Stepwise changes to a minibinder against a sigma-70 region 4 protein

The target is an RNA polymerase sigma-70 region 4 domain-containing protein from Actinomycetota.

Target sequence: MRELARPLEQVMRRLPEVERRVVELRMGLVDGHPRNLADTARGLGLTVQEAKEIEQRAFDRIREVVPLERLQKLLNS

Starting binder sequence: MLSPSVKKDIRELIKALQSDDPSFSPTSFKLFKKIKEELKSSPEHKEIAAALAEVEIGYIIYRRYRKLEEEEEEKEEEEEQ

In silico complex, binder last:
């Protein structure tokens, strides 16, 4: 995990704050203890439905925030 | 400059990651390893290594999320039985 800390920080910085907090709790990125969806929602004062929608957007964005297009541009440089 | 071999491997990785499979294929994992090995001898390509590291961390996080989601679905099914 340490060897990936800098790329992780870059990915996390690109998220809106609420999405970042959901990911941090779900994955245990702060304290090492992953939370389930219900505990994540409770910790942030959200309904379970709201937390689920936020996490889906966050994880989709994580996949997009590390854009394949950056690799393609570097190939053509 | 990247060698033609490294460029080919990166293009294959991009193609594999653009597939409809949201969880990255075993082929994608092998390509990550292969490209990392190829870049070890070329420290002048730090930008590509950094971009690859961000793609890889996104893959790791997304895959853990999908696994957590599957585990929660299994629990819901058990409680309904």
């Amino acid at each position: 995990m340490r060897e990936l800390a800098r790329p992780l920080e870059q990915v996390m910085r690109r998220l809106p704050e609420v999405e970042r907090r959901v990911v941090e709790l779900r994955m245990g990125l702060v304290d090492g203890h992953p939370r389930n969806l219900a505990d994540t929602a409770r910790g942030l004062g959200l309904t379970v439905q709201e937390a689920k929608e936020i996490e889906q957007r966050a994880f989709d964005r994580i996949r997009e925030v590390v854009p394949l297009e950056r690799l393609q541009k570097l190939l053509n440089s | 400059m990247l060698s033609p071999s490294v460029k080919k491997d990166i293009r294959e990785l991009i193609k594999a990651l653009q597939s409809d499979d949201p969880s990255f294929s075993p082929t994608s994992f092998k390509l990550f390893k292969k490209i990392k090995e190829e870049l070890k001898s070329s420290p002048e390509h730090k930008e590509i290594a950094a971009a690859l590291a961000e793609v890889e961390i996104g893959y790791i996080i997304y895959r853990r999320y999908r696994k957590l989601e599957e585990e929660e679905e299994e629990k819901e099914e058990e409680e309904e039985q």

All structures and binding outcomes here come from computation, not from laboratory measurement.

The first step changes E to K at position 54, Y to R at 65 and E to R at 72, all in the binder's third helix. E54 forms salt bridges with target R14 and R70, Y65 rests on target E55 and F59, and E72 pairs with target R26. In this variant, predicted recognition of the target is far poorer than in the parent sequence, the best design so far, which stays. No reliable pose emerges, plausibly because positive charges now face the target's arginines.

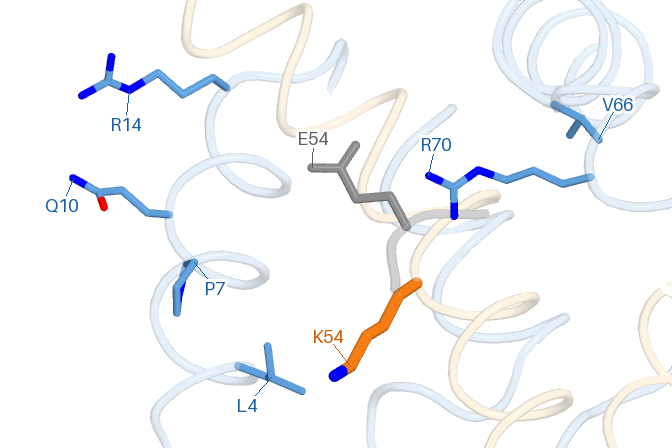
E to K at position 54 near target R14 and R70, with the old side chain gray, the new one orange and target residues blue. The close-ups each come from a single predicted structure, whose polar contacts are dashed; the description keeps to bonds found in a majority of the models.

The next step changes R to G at position 64, Y to W at 65 and E to K at 69. R64 touches target M27, Y65 meets target E55 and F59, and E69 pairs with target K52. The variant looks like a better binder in the prediction and becomes the parent sequence. W65 lies against target E55, Q56 and F59 and hydrogen bonds to E55, while binder D20 gains a salt bridge to target R63. G64 and K69 make little contact, so the larger ring and its NH donor are the likeliest contributors.

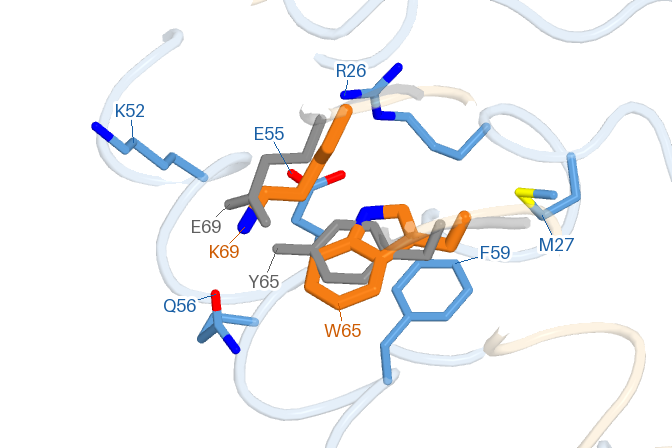
Y to W at position 65 and E to K at 69, with target K52, E55 and F59.

Next come K to Y at position 7, I to D at 10 and L to R at 52. In the first helix, K7 and I10 lean on target L75, and I10 also meets target L71, which L52 grazes. The predicted call is sharply reduced binding. The complex cannot be placed reliably, perhaps because aspartate is costly to bury among leucines.

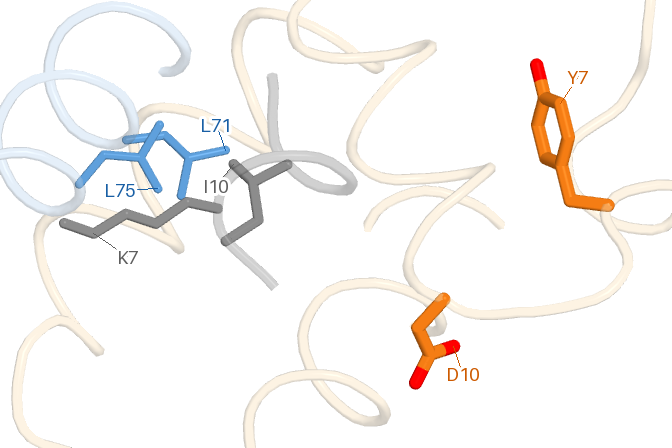
I to D at position 10 and K to Y at 7, overlaid on the parent's pose beside target L71 and L75.

This step changes K to M at position 7, A to L at 53 and W to A at 65. K7 touches target L75, A53 target P7, and W65 the patch around target F59. Modelled recognition is far poorer than in the parent sequence, with no dependable pose. Losing the broad tryptophan ring is one likely cause.

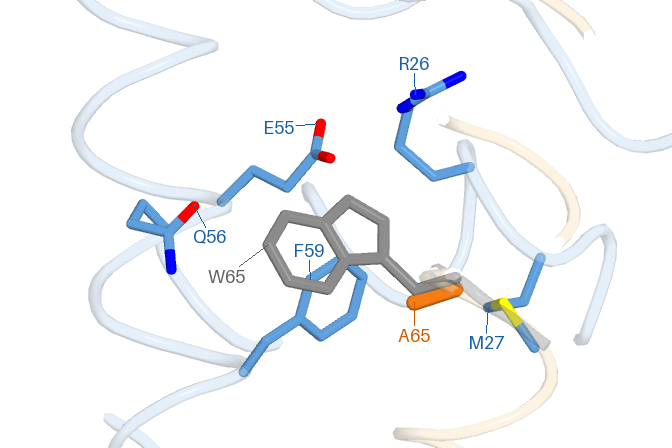
W to A at position 65, with target E55, Q56 and F59.

Now M goes to S at position 1, I to V at 57, I to L at 61 and L to M at 68. I57 contacts target P7, L8 and V11, and I61 target F59, while M1 and L68 only brush the target. The variant looks like a better binder in the model and is carried forward. S1 makes no lasting contact, V57 adds target L4, L61 meets target M27 and L29, and M68 settles against target R26, M27 and P34. Flexible, nonpolar side chains may fit better around target M27.

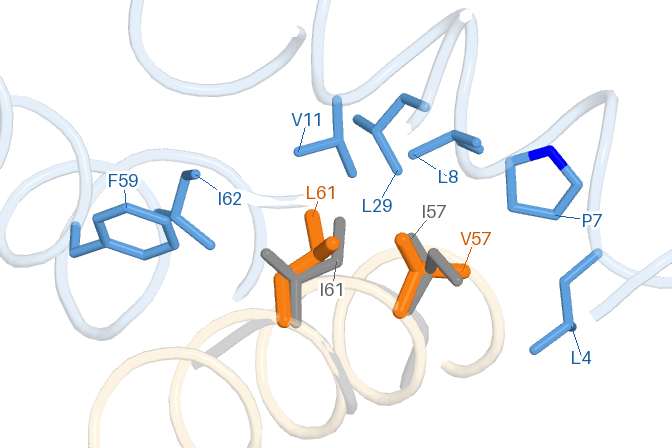
I to V at position 57 and I to L at 61, with target L4, P7, L29 and F59.

The following step changes E to D at position 47, I to A at 48 and A to V at 51. E47 and I48 touch target L74, and I48 and A51 touch target L71. The predicted call is enhanced binding, so this becomes the parent sequence. D47 lets go, A48 keeps target L74, and V51 meets target R70 and L74. Binder L2 and R11 gain contacts with target L74 and L75 respectively, and binder K7 hydrogen bonds to the latter's backbone. Redistributing bulk may help the target's last helix settle.

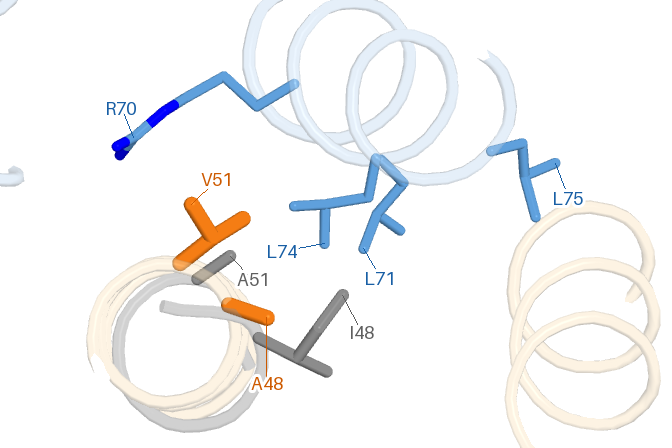
A to V at position 51 and I to A at 48, with target R70, L71 and L74.

Next, P goes to E at position 4, S to A at 19 and G to A at 58. P4 has no stable contact, S19 skims target R63, and G58 sits just at the edge of target V11 and I62. Predicted recognition is far poorer, and no trustworthy pose results. The old contacts explain little, though position 58 may lack room for a methyl group.

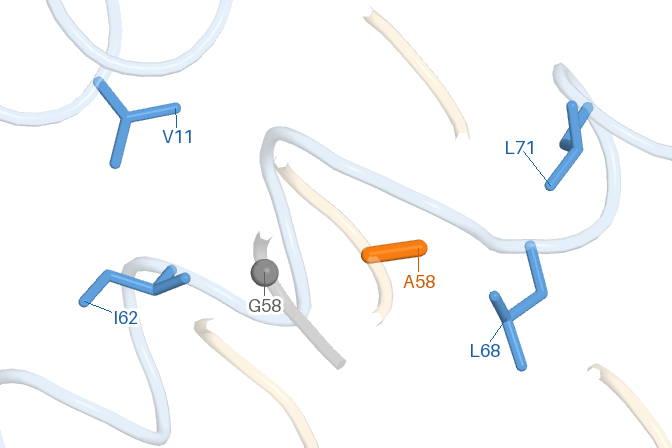
G to A at position 58, with target V11 and I62.

Another step changes L to W at position 61, G to L at 64 and M to R at 68. All lie near target M27, with L61 now also on target F59 and M68 on target R26 and P34. The variant looks like a far worse binder in the prediction. No pose is reliable, but crowding, or repulsion from target R26, could be responsible.

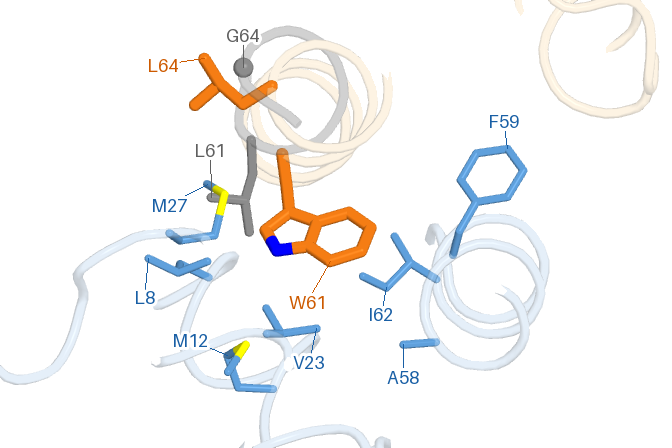
L to W at position 61 and G to L at 64, with target M27 and F59.

Here K goes to L at position 7, R to F at 11, E to Q at 54 and L to Q at 61. K7 and R11 contact target L75, E54 bridges target R14 and R70, and L61 touches target M27 and F59. The predicted call is greatly reduced binding, with no settled pose. Glutamine probably replaces neither the charge at 54 nor the nonpolar surface at 61.

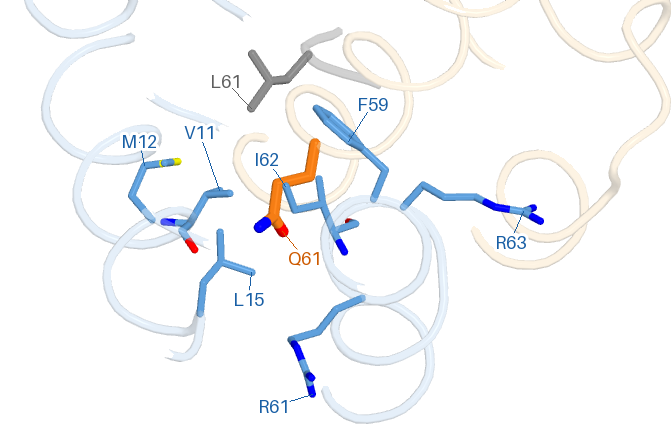
L to Q at position 61, overlaid on the parent's pose beside target F59 and I62.

The next changes are V to W at position 51, E to Y at 54 and Y to W at 62. V51 touches target R70 and L74, E54 holds its salt bridges, and Y62 lies on target F59 and R63. Computed recognition is poorer than in the parent sequence. W51 meets target P67, R70 and L71, Y54 meets target V11 and V65, and W62 keeps only target R63. The new packing apparently fails to repay the lost salt bridges and contacts with target F59.

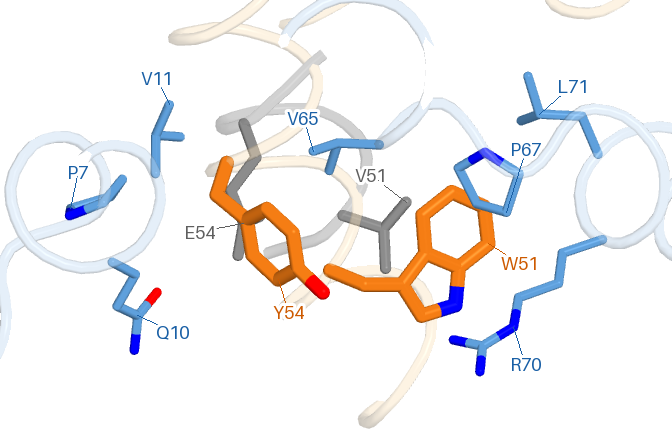
E to Y at position 54 and V to W at 51, with target V11, P67 and R70.

This step changes Y to F at position 62, G to K at 64 and W to N at 65. Both rings contact target F59, and G64 grazes target M27. The variant looks like a much worse binder in the model, which finds no dependable pose. Asparagine is probably too small to cover the tryptophan's patch.

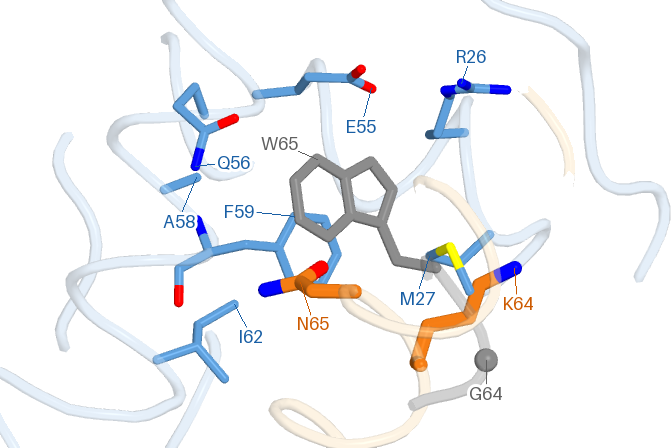
W to N at position 65 and G to K at 64, overlaid on the parent's pose beside target M27, E55 and F59.

Now L goes to S at position 17, E to R at 54 and G to P at 64. The L17 backbone hydrogen bonds to target R63, E54 pairs with target R14 and R70, and G64 skims target M27. The predicted call is strongly reduced binding. S17 loses the hydrogen bond, R54 sits close to target R70, and P64 touches target M27. Charge repulsion and a proline within a helix are both plausible costs.

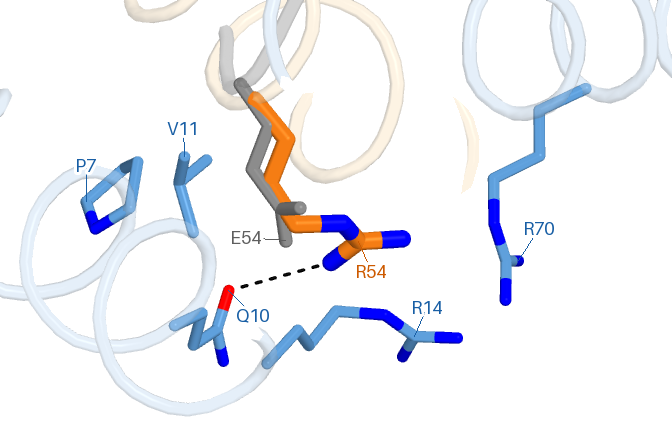
E to R at position 54, with target R14 and R70.

Next are L to M at position 2, K to R at 7 and E to P at 72. L2 touches target L74, K7 hydrogen bonds to the backbone of target L75, and E72 pairs with target R26. Predicted recognition is far poorer, and the pose is uncertain. Proline cannot form that salt bridge and may distort the helix.

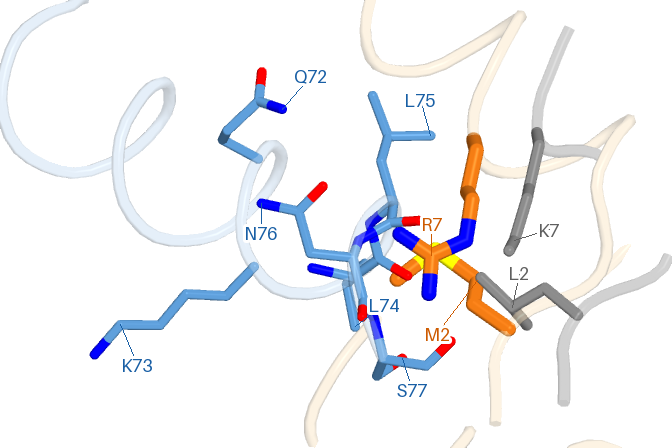
K to R at position 7 and L to M at 2, overlaid on the parent's pose beside target L74 and L75.

The following step changes D to L at position 9, L to V at 52 and V to T at 55. Only V55 has steady contacts, with target P67 and L71. The variant looks like a better binder in the prediction and becomes the parent sequence. T55 keeps only target P67, and L9 and V52 stay off the interface. Binder L17 gains target L68 and binder V51 gains target L71, while K7 loses its hydrogen bond. These contacts do not clearly explain the gain.

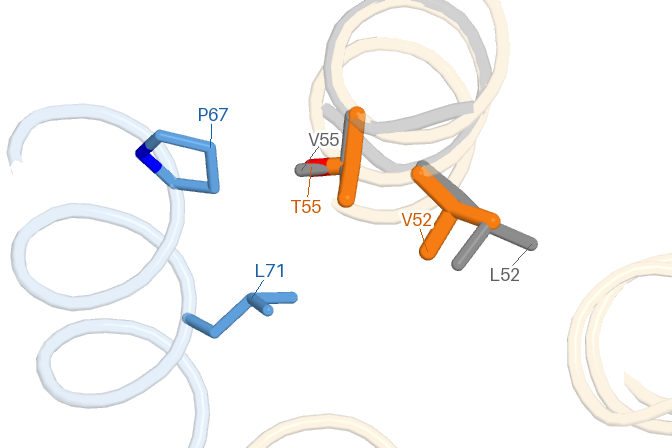
V to T at position 55 and L to V at 52, with target P67 and L71.

Then V goes to T at position 51, L to F at 61 and E to Q at 72. V51 touches target R70, L71 and L74, L61 target M27 and F59, and E72 target R26 and N36. The predicted call is reduced binding. T51 adds a hydrogen bond to target R70 and F61 reaches target L8, V23 and L29, but Q72 loses the salt bridge to target R26. That loss may outweigh the added contacts.

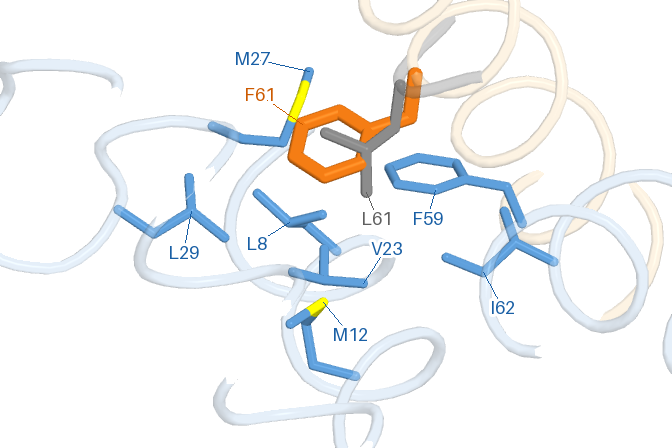
L to F at position 61, with target L8, V23, M27 and F59.

This step changes E to D at position 54, K to L at 69 and E to Y at 72. Both glutamates pair with target arginines, while K69 hardly engages. Modelled recognition is far poorer than in the parent sequence, with no reliable pose. Aspartate may be too short to bridge target R14 and R70, and tyrosine offers target R26 no charge.

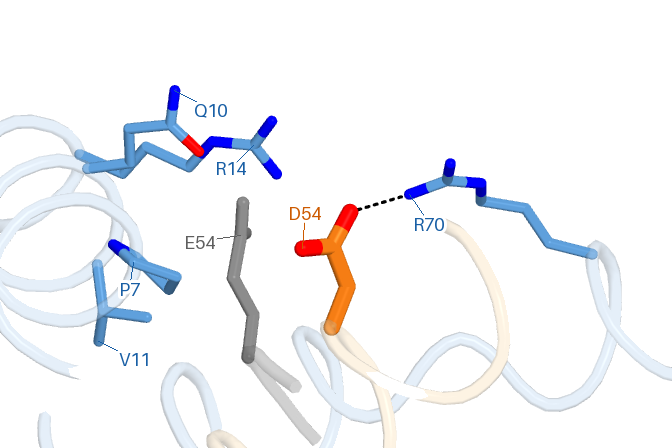
E to D at position 54, with target R14 and R70.

Next, Q goes to E at position 18, T to Q at 55 and G to A at 58. Q18 rests on target L68, T55 on target P67, and G58 brushes target V11 and I62. The variant looks like a far worse binder in the model. E18 loosens from target L68, Q55 adds target L71, A58 makes only faint contact, and binder L61 loses target F59. Extra bulk at 55 and 58 may shift the helix.

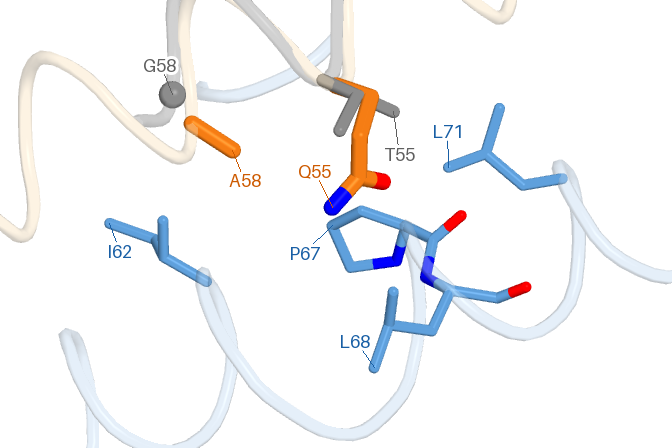
T to Q at position 55 and G to A at 58, with target I62, P67 and L71.

Another step changes R to L at position 11, L to D at 17 and S to T at 19. R11 touches target L75, L17 target R63 and L68, and S19 grazes target R63. The predicted call is greatly reduced binding. L11 keeps its contact, T19 has none, and D17 forms a salt bridge with target R63, but positions 17 and 18 leave target L68, and binder V51 and L61 lose target L71 and M27 respectively. The new charge pair seems a poor trade for that packing.

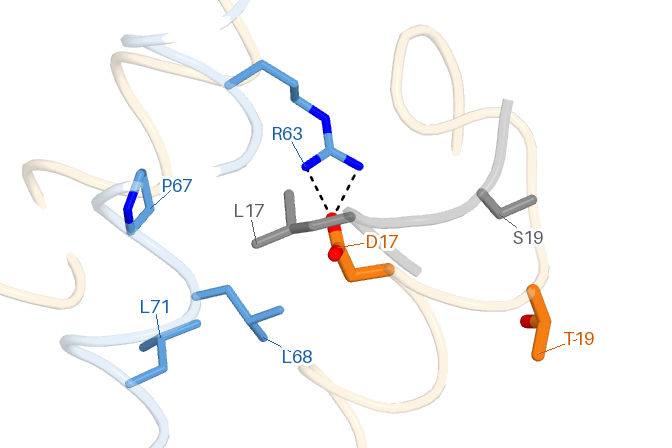
L to D at position 17 and S to T at 19, with target R63 and L68.

Now R goes to L at position 11, E to P at 54, W to K at 65 and E to R at 72. R11 touches target L75, the glutamates pair with target arginines, and W65 covers target M27, E55, Q56 and F59. Predicted recognition is far poorer, with no credible pose. Removing both acids and the ring probably strips away several anchors at once.

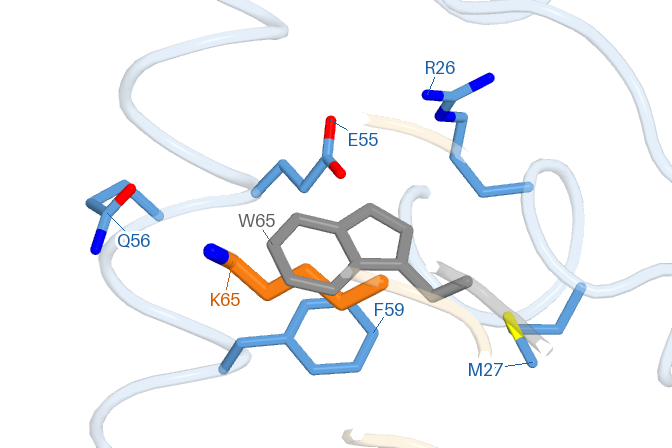
W to K at position 65, with target M27, E55 and F59.

The best design is the parent sequence formed by the changes at positions 9, 52 and 55, on top of the three sets kept earlier. It is predicted to bind far better than the start, with a confidently modelled interface.

Final binder sequence: SLSPSVKKLIRELIKALQSDDPSFSPTSFKLFKKIKEELKSSPEHKDAAAVVAETEVGYILYRGWRKMKEEEEEKEEEEEQ

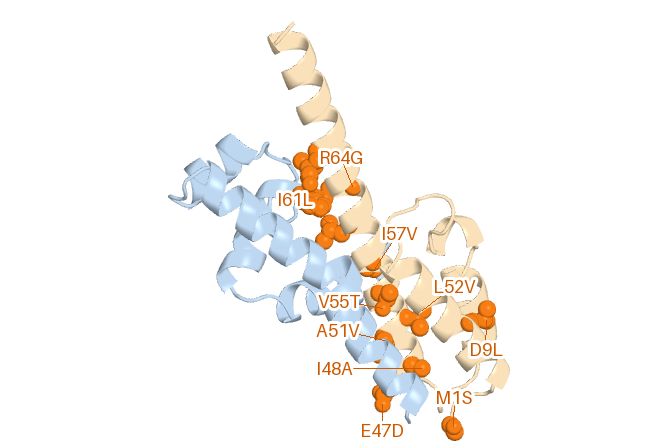
The final complex, with the target pale blue, the binder pale orange and side chains that differ from the start as orange spheres.

Because changes always come in groups, each position's role is an inference. The predictions favor nonpolar binder residues, I10, L13, I14, L17, A48 and V51, against the target's leucines 68, 71, 74 and 75. Along the third helix they favor V57 against target L4, P7 and L8, medium-sized nonpolar L61 and M68 around target M27, and aromatic Y62 and W65 on target F59, with W65 also hydrogen bonding to target E55. Acids meet the target's arginines: binder E54 with R14 and R70, binder E72 with R26, and binder D20 with R63.

The predictions disfavor replacing either glutamate, trading W65 for a nonaromatic residue, enlarging G58 or L61, putting aspartate at 10 or 17, and placing proline in the third helix. They favor keeping the existing salt bridges and nonpolar packing over new contacts gained at their expense.